# Editing a minibinder against a bacterial response regulatory domain

The target, a bacterial response regulatory domain-containing protein, has this sequence: MVNLINKISSMETGKKKIMIVDDDKVLLEELEEALASNGYDIVAINDSTAVLNTAHRVKPNLILLDLKMPRINGHQVAIKLKNSPQTANIPIIAMTGYFTREEHIELLTVCGMETCLKKPFNLPDVVACIEKVLNKSKQAQ

The starting design is a 65-residue minibinder: MEENFTEKEIKERLKEIAWYLIEFEIKEEELDEEELREVRRKEEKKWKEMVYLLKLYRRKKRRKQ

A model of the two together, with the target as the first chain:
């Protein structure tokens, strides 16, 4: 019996899935609402300890990752994601609160991040960054 | 600083520096003025090392082509 679960999964395969990781619940709600309005499926995570298991289960097309989180540094999370074969190919965009220089972007790229967004950011820049990264990943496949 | 690092050694050292610089950003908000001066001195040293290693890394990547 092909069931409702298969139909629901089929209906969702056309949307890109974005996982957002940040300890700021207000920012998460704003990003989730804004990105969903732009046609993305969103998984928002406030708890950095849940990131690896959630990414394995959900298999997002892209992760927005806050570098400045209590208890577990976002850089450590990024390293763990890149060391797991199941999540290593998922592009990561870092979110950071300071101005990003070319050397910093290059350093983050050596650490496995695709690029970064400087907080505070506006929605058009976030959407444009996501689309640029997703198109690059599509070409590599 | 050793100029004959392999690409792998340079990459691993850059990862250590990335961790260190992000840790500075997190701690800076909680420090008093004396602690902040010491952290800024260490951060400046790490920044200079990062710039040097990135130059070496770029050279190693170009030579592989």
């Amino acid at each position: 019996m092909v069931n409702l679960i298969n139909k629901i999964s089929s209906m969702e395969t056309g949307k890109k899935k974005i996982m957002i990781v940040d300890d700021d619940k207000v920012l998460l709600e704003e990003l989730e609402e804004a990105l969903a309005s732009n046609g993305y499926d969103i998984v928002a995570i406030n708890d950095s300890t849940a990131v690896l298991n959630t990414a394995h289960r959900v298999k997002p097309n892209l992760i927005l990752l806050d570098l400045k989180m209590p208890r577990i540094n976002g850089h450590q999370v990024a390293i763990k994601l890149k060391n797991s074969p199941q999540t290593a190919n998922i592009p990561i965009i870092a979110m950071t609160g300071y101005f990003t220089r070319e050397e910093h972007i290059e350093l983050l790229t050596v650490c496995g991040m695709e690029t970064c967004l400087k907080k505070p950011f506006n929605l058009p820049d976030v959407v444009a960054c996501i689309e640029k990264v997703l198109n690059k990943s599509k070409q590599a496949q | 600083m050793e100029e004959n690092f392999t690409e792998k050694e340079i990459k691993e050292r850059l990862k250590e520096i990335a961790w260190y610089l992000i840790e500075f950003e997190i701690k800076e908000e909680e420090l008093d003025e004396e602690e902040l001066r010491e952290v800024r001195r260490k951060e400046e040293k790490k920044w200079k090392e990062m710039v040097y290693l990135l130059k070496l890394y770029r050279r190693k990547k170009r030579r592989k082509q």

The site on the target combines helices and loops. A helical stretch presents the nonpolar L107, V110 and C111 alongside the acidic E103 and E106. H75 and Q76 are also helical, while K68, Y98 and R101 lie in loops.

The binder meets this surface with two helices. The first runs from K11 and L14, against the target's V110, to E29, which forms a salt bridge with the target's K68. The second contributes W47, M50, L54, Y57 and R58, the last paired with the target's E106.

All structures and binding effects described here are computed rather than measured. Each step makes one edit to the parent sequence, meaning the best design so far, and is compared with it.

## Step 1: W19Y

The W19Y variant is predicted to bind the target more tightly than the parent sequence. In the binder's first helix, tryptophan lies against the target's H75 and Q76. Tyrosine keeps only Q76, but the binder's E23 gains a hydrogen bond to the target's N73. The smaller ring may let this part of the helix settle against the loop. W19Y is carried forward.

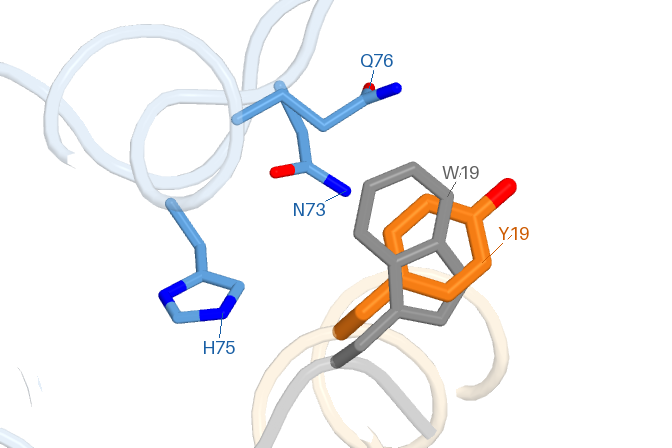
W19Y beside the target's N73, H75 and Q76, with the old side chain gray, the new one orange and target residues blue. Each close-up shows one of several predicted models, with close polar atoms joined by dashes; some don't hold up in repeat predictions, and the text doesn't count them.

## Step 2: L21H

With L21H, the binder's predicted affinity falls. Leucine in the first helix rests against the target's F99, whereas histidine finds no lasting partner. The binder shifts, losing the links from its K15 to the target's H75 and C111 and from its E23 to N73. A polar ring seems a poor substitute for leucine against phenylalanine.

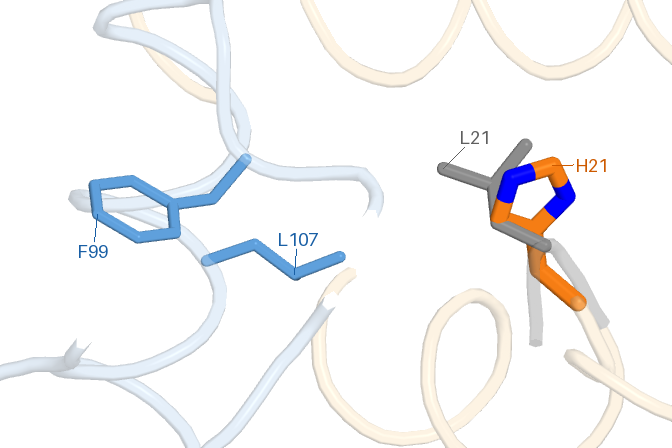
L21H with the target's F99 and L107.

## Step 3: I22R

Under I22R, interaction with the target is expected to be disfavoured. The binder's isoleucine nestles among the target's L67, N73, H75 and F99, but arginine only grazes N73. The pose again moves, and the same contacts of the binder's K15 and E23 disappear. This niche probably cannot accommodate a long, charged side chain.

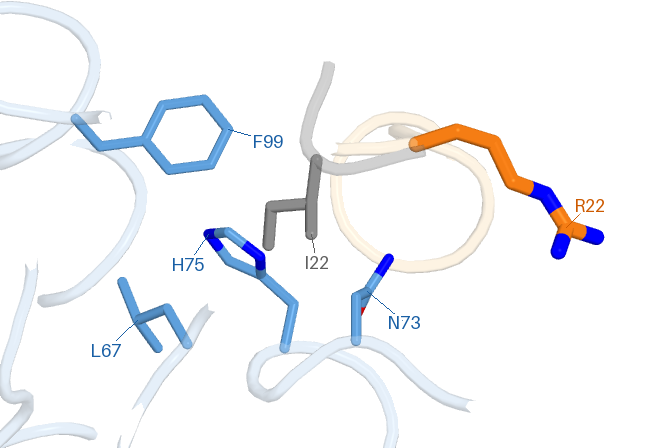
I22R among the target's L67, N73, H75 and F99.

## Step 4: L14H

Judged against the parent sequence, the L14H variant's modelled hold is far looser. Leucine in the first helix meets the target's L107 and V110, and with histidine no reliable bound arrangement emerges. There are no new contacts to interpret, but the loss suggests that this nonpolar patch needs a nonpolar partner.

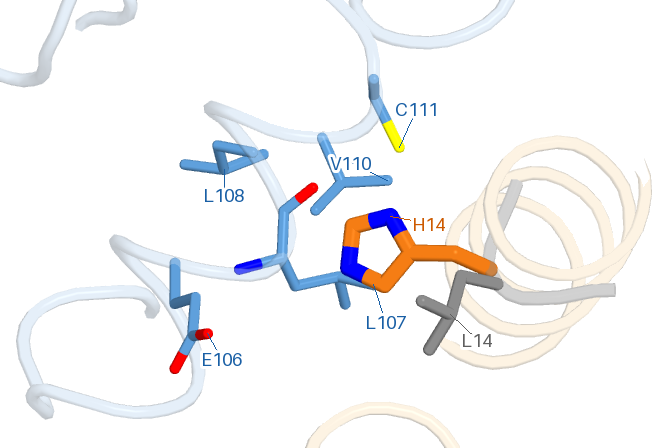
L14H, laid onto the earlier design's pose, with the target's E106, L107, L108, V110 and C111.

## Step 5: E25H

Introducing E25H leaves predicted affinity about the same. Glutamate and histidine both lie against the target's loop residues K68 and Y98, and the binder's M50 picks up a contact with the target's H104. The negative charge at position 25 appears dispensable despite the nearby lysine. The parent sequence keeps E25.

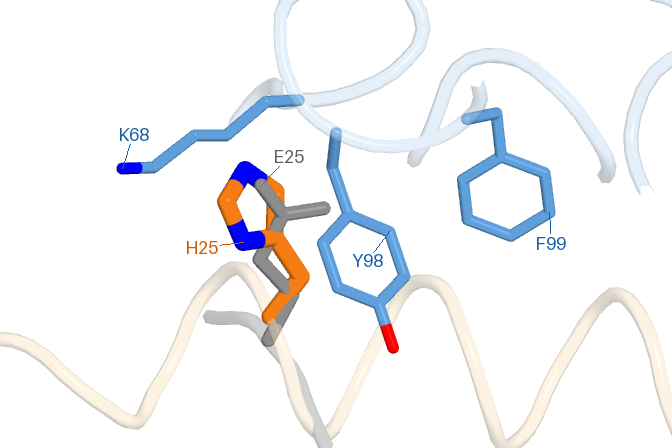
E25H near the target's K68, Y98 and F99.

## Step 6: K15R

The K15R variant is computed to bind about as tightly as the parent sequence. The binder's lysine touches the target's H75 and C111, while its backbone hydrogen-bonds to H75. Arginine preserves that bond and the C111 contact but gives up the packing against H75. Elsewhere, the binder's Y19 reaches the target's N73 and M50 reaches H104, with no clear net benefit. The edit is not kept.

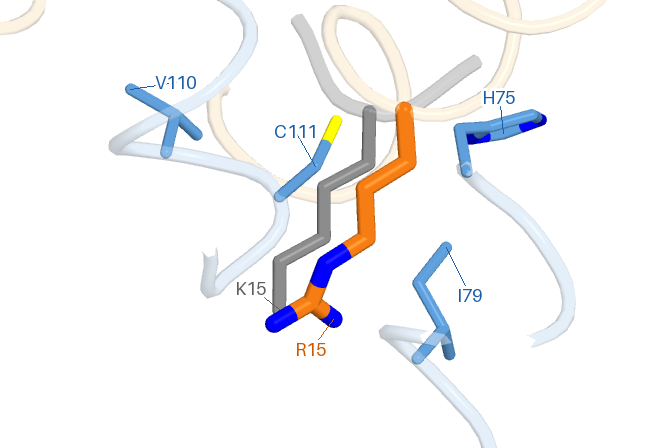
K15R with the target's H75, I79, V110 and C111.

## Step 7: L54M

When the binder receives L54M, its predicted affinity drops sharply. Leucine in the second helix lies against the target's E103 and E106, and the methionine variant has no trustworthy pose. Both side chains are nonpolar, so leucine's branched shape may matter, although the contacts do not explain so large an effect.

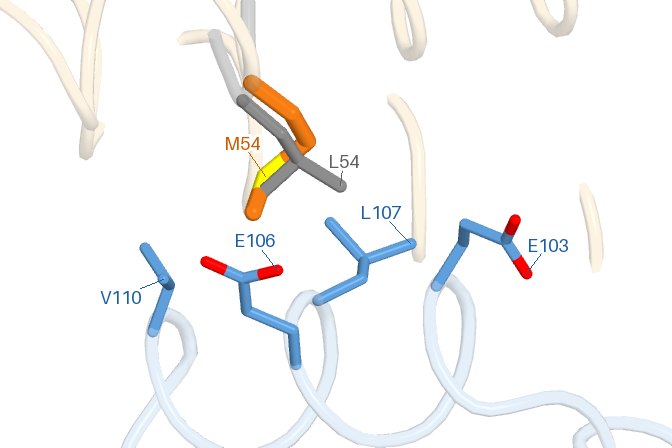
L54M with the target's E103, E106, L107 and V110.

## Step 8: I22V

Under I22V, interaction is expected to be essentially unaffected. Valine retains isoleucine's contacts with the target's L67, N73 and F99 and loses H75, while the binder's Y19 gains contact with N73. A slightly shorter, branched, nonpolar residue seems adequate here, but I22 stays.

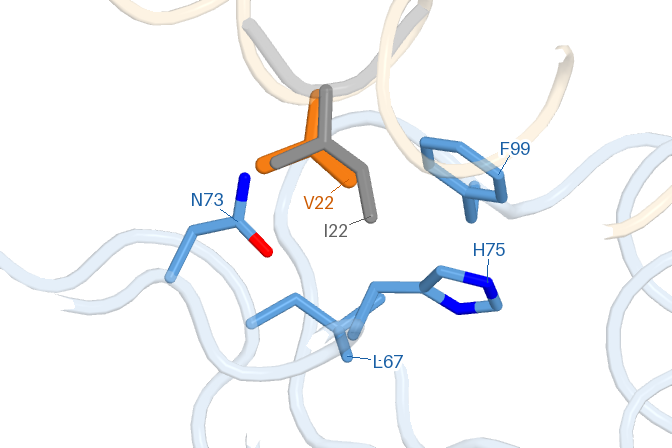
I22V among the target's L67, N73, H75 and F99.

## Step 9: K15Y

The K15Y variant's modelled hold is neither clearly firmer nor looser than that of the parent sequence. Like arginine, tyrosine keeps the backbone hydrogen bond to the target's H75 and the contact with C111, while losing lysine's packing against H75. A positive charge is apparently unnecessary at this position. The edit is set aside.

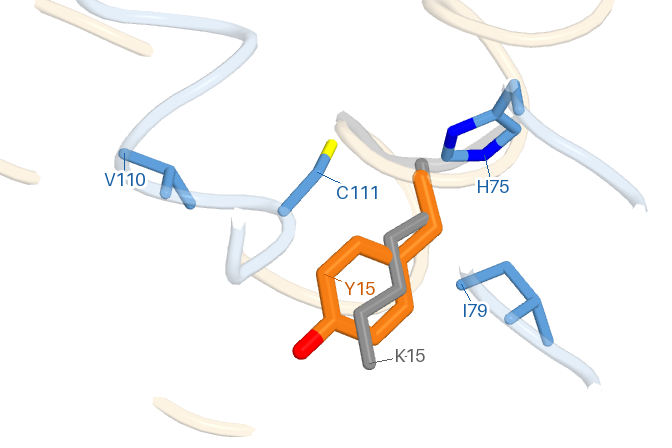
K15Y with the target's H75, I79, V110 and C111.

## Step 10: E43K

Introducing E43K makes little difference to predicted affinity. The glutamate, in the binder's second helix, only brushes the target's Y98, and lysine makes no persistent contact. Reversing the charge probably costs little because the residue is peripheral in this parent sequence, which retains E43.

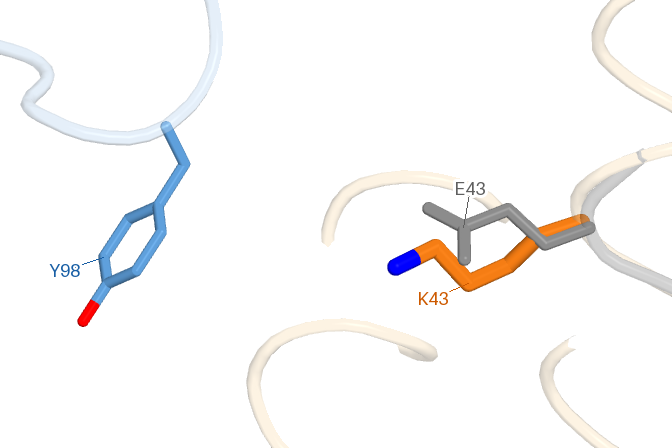
E43K near the target's Y98.

## Step 11: I22N

The I22N variant is predicted to bind less tightly than the parent sequence. Asparagine stays against the target's L67 and N73, hydrogen-bonding to N73 and to the backbone of L67. The binder's Y19 also gains packing and a backbone hydrogen bond with N73. However, isoleucine's contacts with H75 and F99 are lost.

Valine also lost H75 without penalty, which points to nonpolar contact with F99 as the more valuable feature. New hydrogen bonds need not be a gain, since polar groups must give up water to form them.

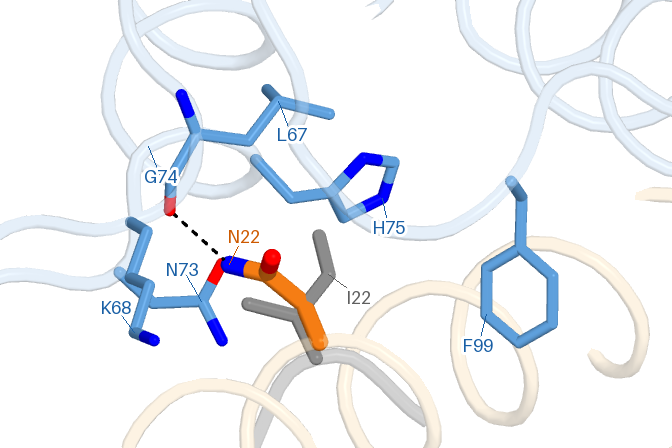
I22N with the target's L67, K68, N73, G74, H75 and F99.

## Step 12: L14K

With L14K, computed affinity falls steeply. The binder gives up the leucine that covers the target's L107 and V110, and no dependable complex is predicted. Lysine and histidine differ greatly in shape yet fare alike, supporting the inference that position 14 needs to be hydrophobic.

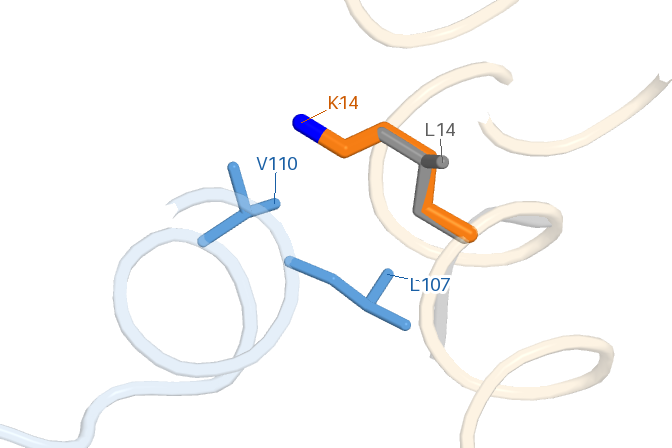
L14K, laid onto the earlier design's pose, with the target's L107 and V110.

## Step 13: A18N

Under A18N, interaction is expected to be largely unchanged. Alanine in the first helix touches the target's H75 and L107. Asparagine keeps both, hydrogen-bonds to H75 and reaches C111. The binder's Y19 gains contact with N73 and H75, and its V51 with E103, but its L21 and I22 both lose the target's F99. These gains and losses may cancel, and the edit is not adopted.

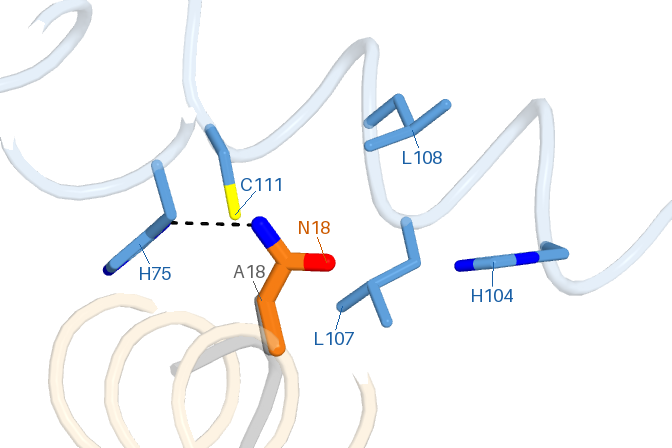
A18N with the target's H75, H104, L107, L108 and C111.

## Step 14: K15L

Compared with the parent sequence, the K15L variant has a looser predicted hold. Leucine still touches the target's C111 but loses both the packing and the backbone hydrogen bond with H75. The binder's L21 also leaves the target's F99, although Y19 gains packing and a backbone hydrogen bond with N73. Arginine and tyrosine preserved the bond to H75, so its loss is a plausible contributor.

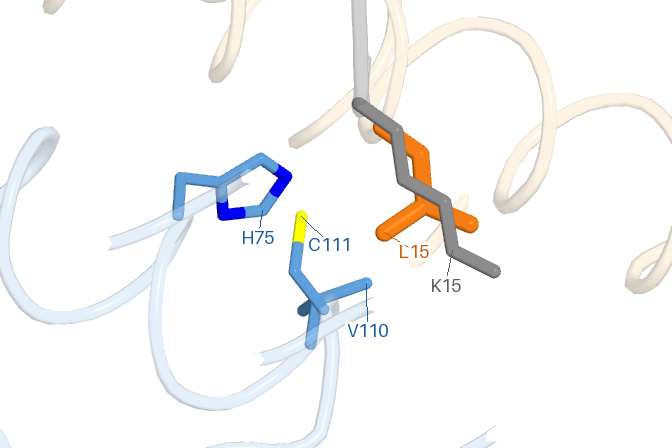
K15L with the target's H75, V110 and C111.

## Step 15: W47Y

Introducing W47Y leaves modelled affinity roughly where it was. Tryptophan in the second helix rests against the target's R101, E103 and H104. Tyrosine keeps the H104 contact and hydrogen-bonds to R101 and E103 instead, while the binder's M50 gains H104. Either aromatic residue seems to suit this polar surface, and W47 remains.

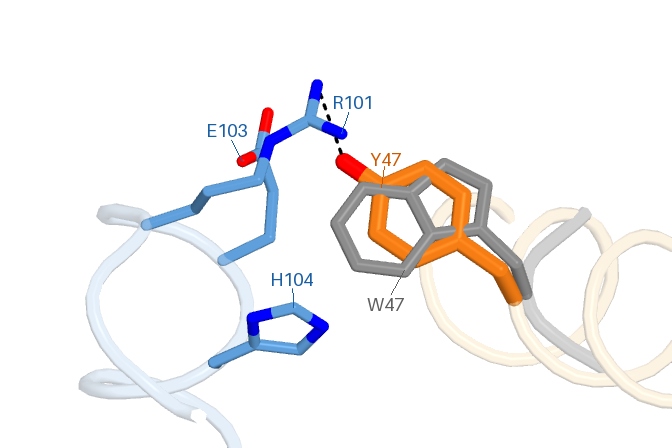
W47Y with the target's R101, E103 and H104.

## Step 16: A18L

The A18L variant is predicted to bind more tightly than the parent sequence. Where alanine reaches only the target's H75 and L107, leucine also meets F99, L108 and C111. The binder's M50 gains contact with H104 as well.

Leucine appears to fill a largely hydrophobic hollow that alanine leaves partly empty. The similarly sized asparagine brought no gain, so nonpolar character probably matters along with volume. A18L joins W19Y in the parent sequence.

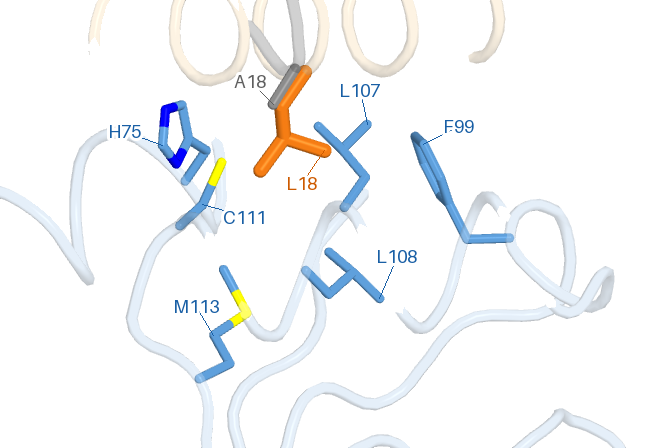
A18L among the target's H75, F99, L107, L108, C111 and M113.

## Step 17: E25A

With E25A, the binder's predicted affinity holds about steady. Alanine keeps glutamate's contact with the target's Y98 but no longer reaches K68. Together with E25H, this suggests that neither charge nor length matters much at position 25. The edit is not retained.

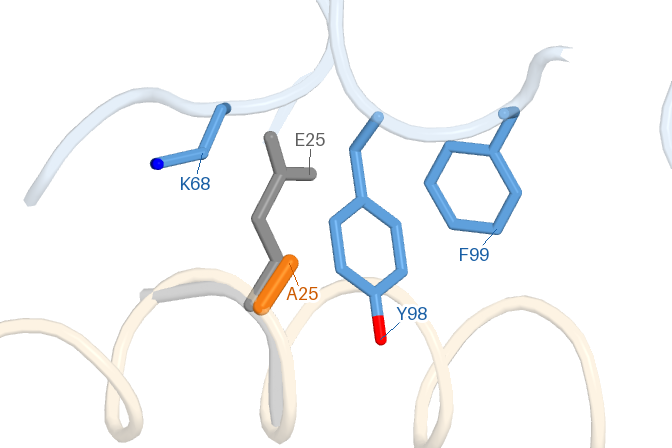
E25A near the target's K68, Y98 and F99.

## Step 18: K15S

Under K15S, interaction with the target is expected to be favoured. Serine gives up lysine's packing against the target's H75 and C111, but keeps the backbone hydrogen bond to H75 and adds one from its side chain. Farther away, the binder's E43 comes to rest against the target's Y98. A short hydroxyl-bearing side chain seems well placed to engage the histidine without crowding it. K15S is carried forward.

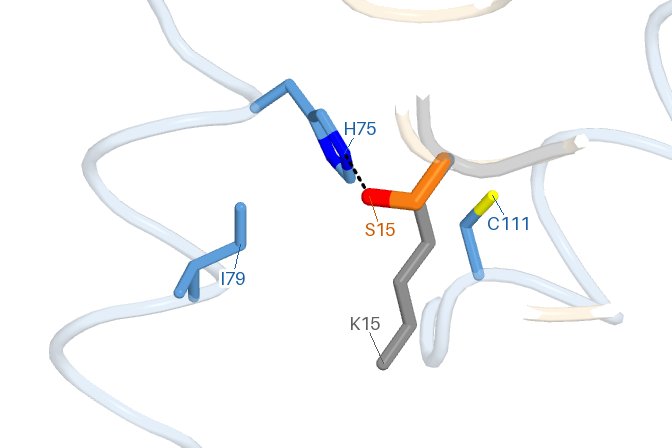
K15S with the target's H75, I79 and C111.

## Step 19: S15W

Judged against the parent sequence, the S15W variant's computed hold is much looser. Tryptophan keeps the backbone hydrogen bond and spreads over the target's H75, A78, I79 and C111, while the binder's Y19 gains contact with H75. Serine's side-chain hydrogen bond is lost, and the large ring may fit awkwardly. Since tyrosine was tolerated in an earlier parent sequence, bulk alone is an incomplete explanation, and the contacts do not account for the size of the drop. S15 stays.

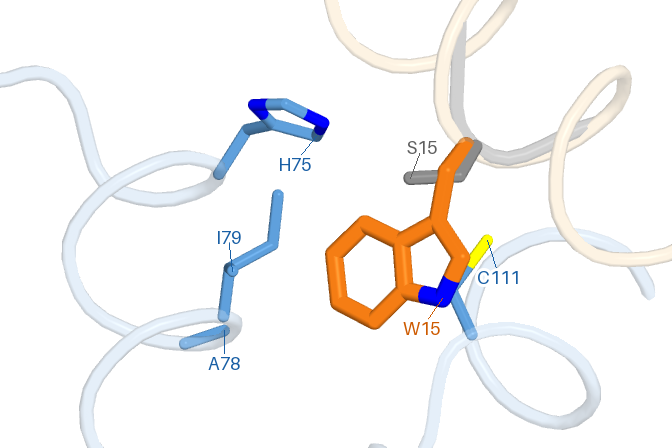
S15W with the target's H75, A78, I79 and C111.

## The final design

The best design combines W19Y, A18L and K15S, all in the first helix, and has this sequence: MEENFTEKEIKERLSEILYYLIEFEIKEEELDEEELREVRRKEEKKWKEMVYLLKLYRRKKRRKQ

It is predicted to bind far better than the starting design, and its interface is modelled with confidence.

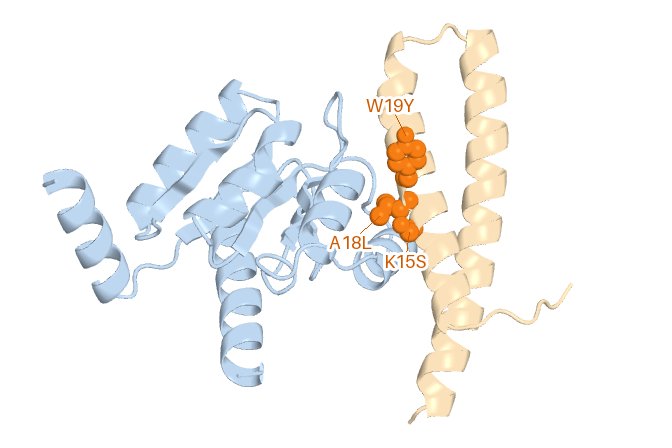
The whole final complex, with the target pale blue, the binder pale orange and the side chains that differ from the start as orange spheres.

## What this target wants from a binder

The predictions favor a nonpolar face on the binder's first helix. Leucine at 14 covers the target's L107 and V110, leucine at 18 fills the space among H75, F99, L107, L108 and C111, and leucine at 21 meets F99. Position 22 suits a branched hydrophobic residue, either isoleucine or valine, against L67 and F99.

Beside that face, the predictions favor well-placed polar groups. Serine at binder position 15 engages the target's H75 through both backbone and side chain. Tyrosine is preferred to tryptophan at 19, and comes with a hydrogen bond from the binder's E23 to the target's N73.

On the second helix, position 54 favors leucine against the target's E103 and E106, while 47 accepts tryptophan or tyrosine. Binder positions 25 and 43 tolerate the replacements tried. Salt bridges from the binder's E29 and R58 to the target's K68 and E106 appear in both the starting and final designs, but their value is untested.

The predictions argue against polar or charged replacements at binder positions 14, 21 and 22, methionine at 54, and leucine or tryptophan at 15. Extra contacts alone do not ensure tighter predicted binding: this site appears to reward side chains that match their neighbours in both shape and polarity.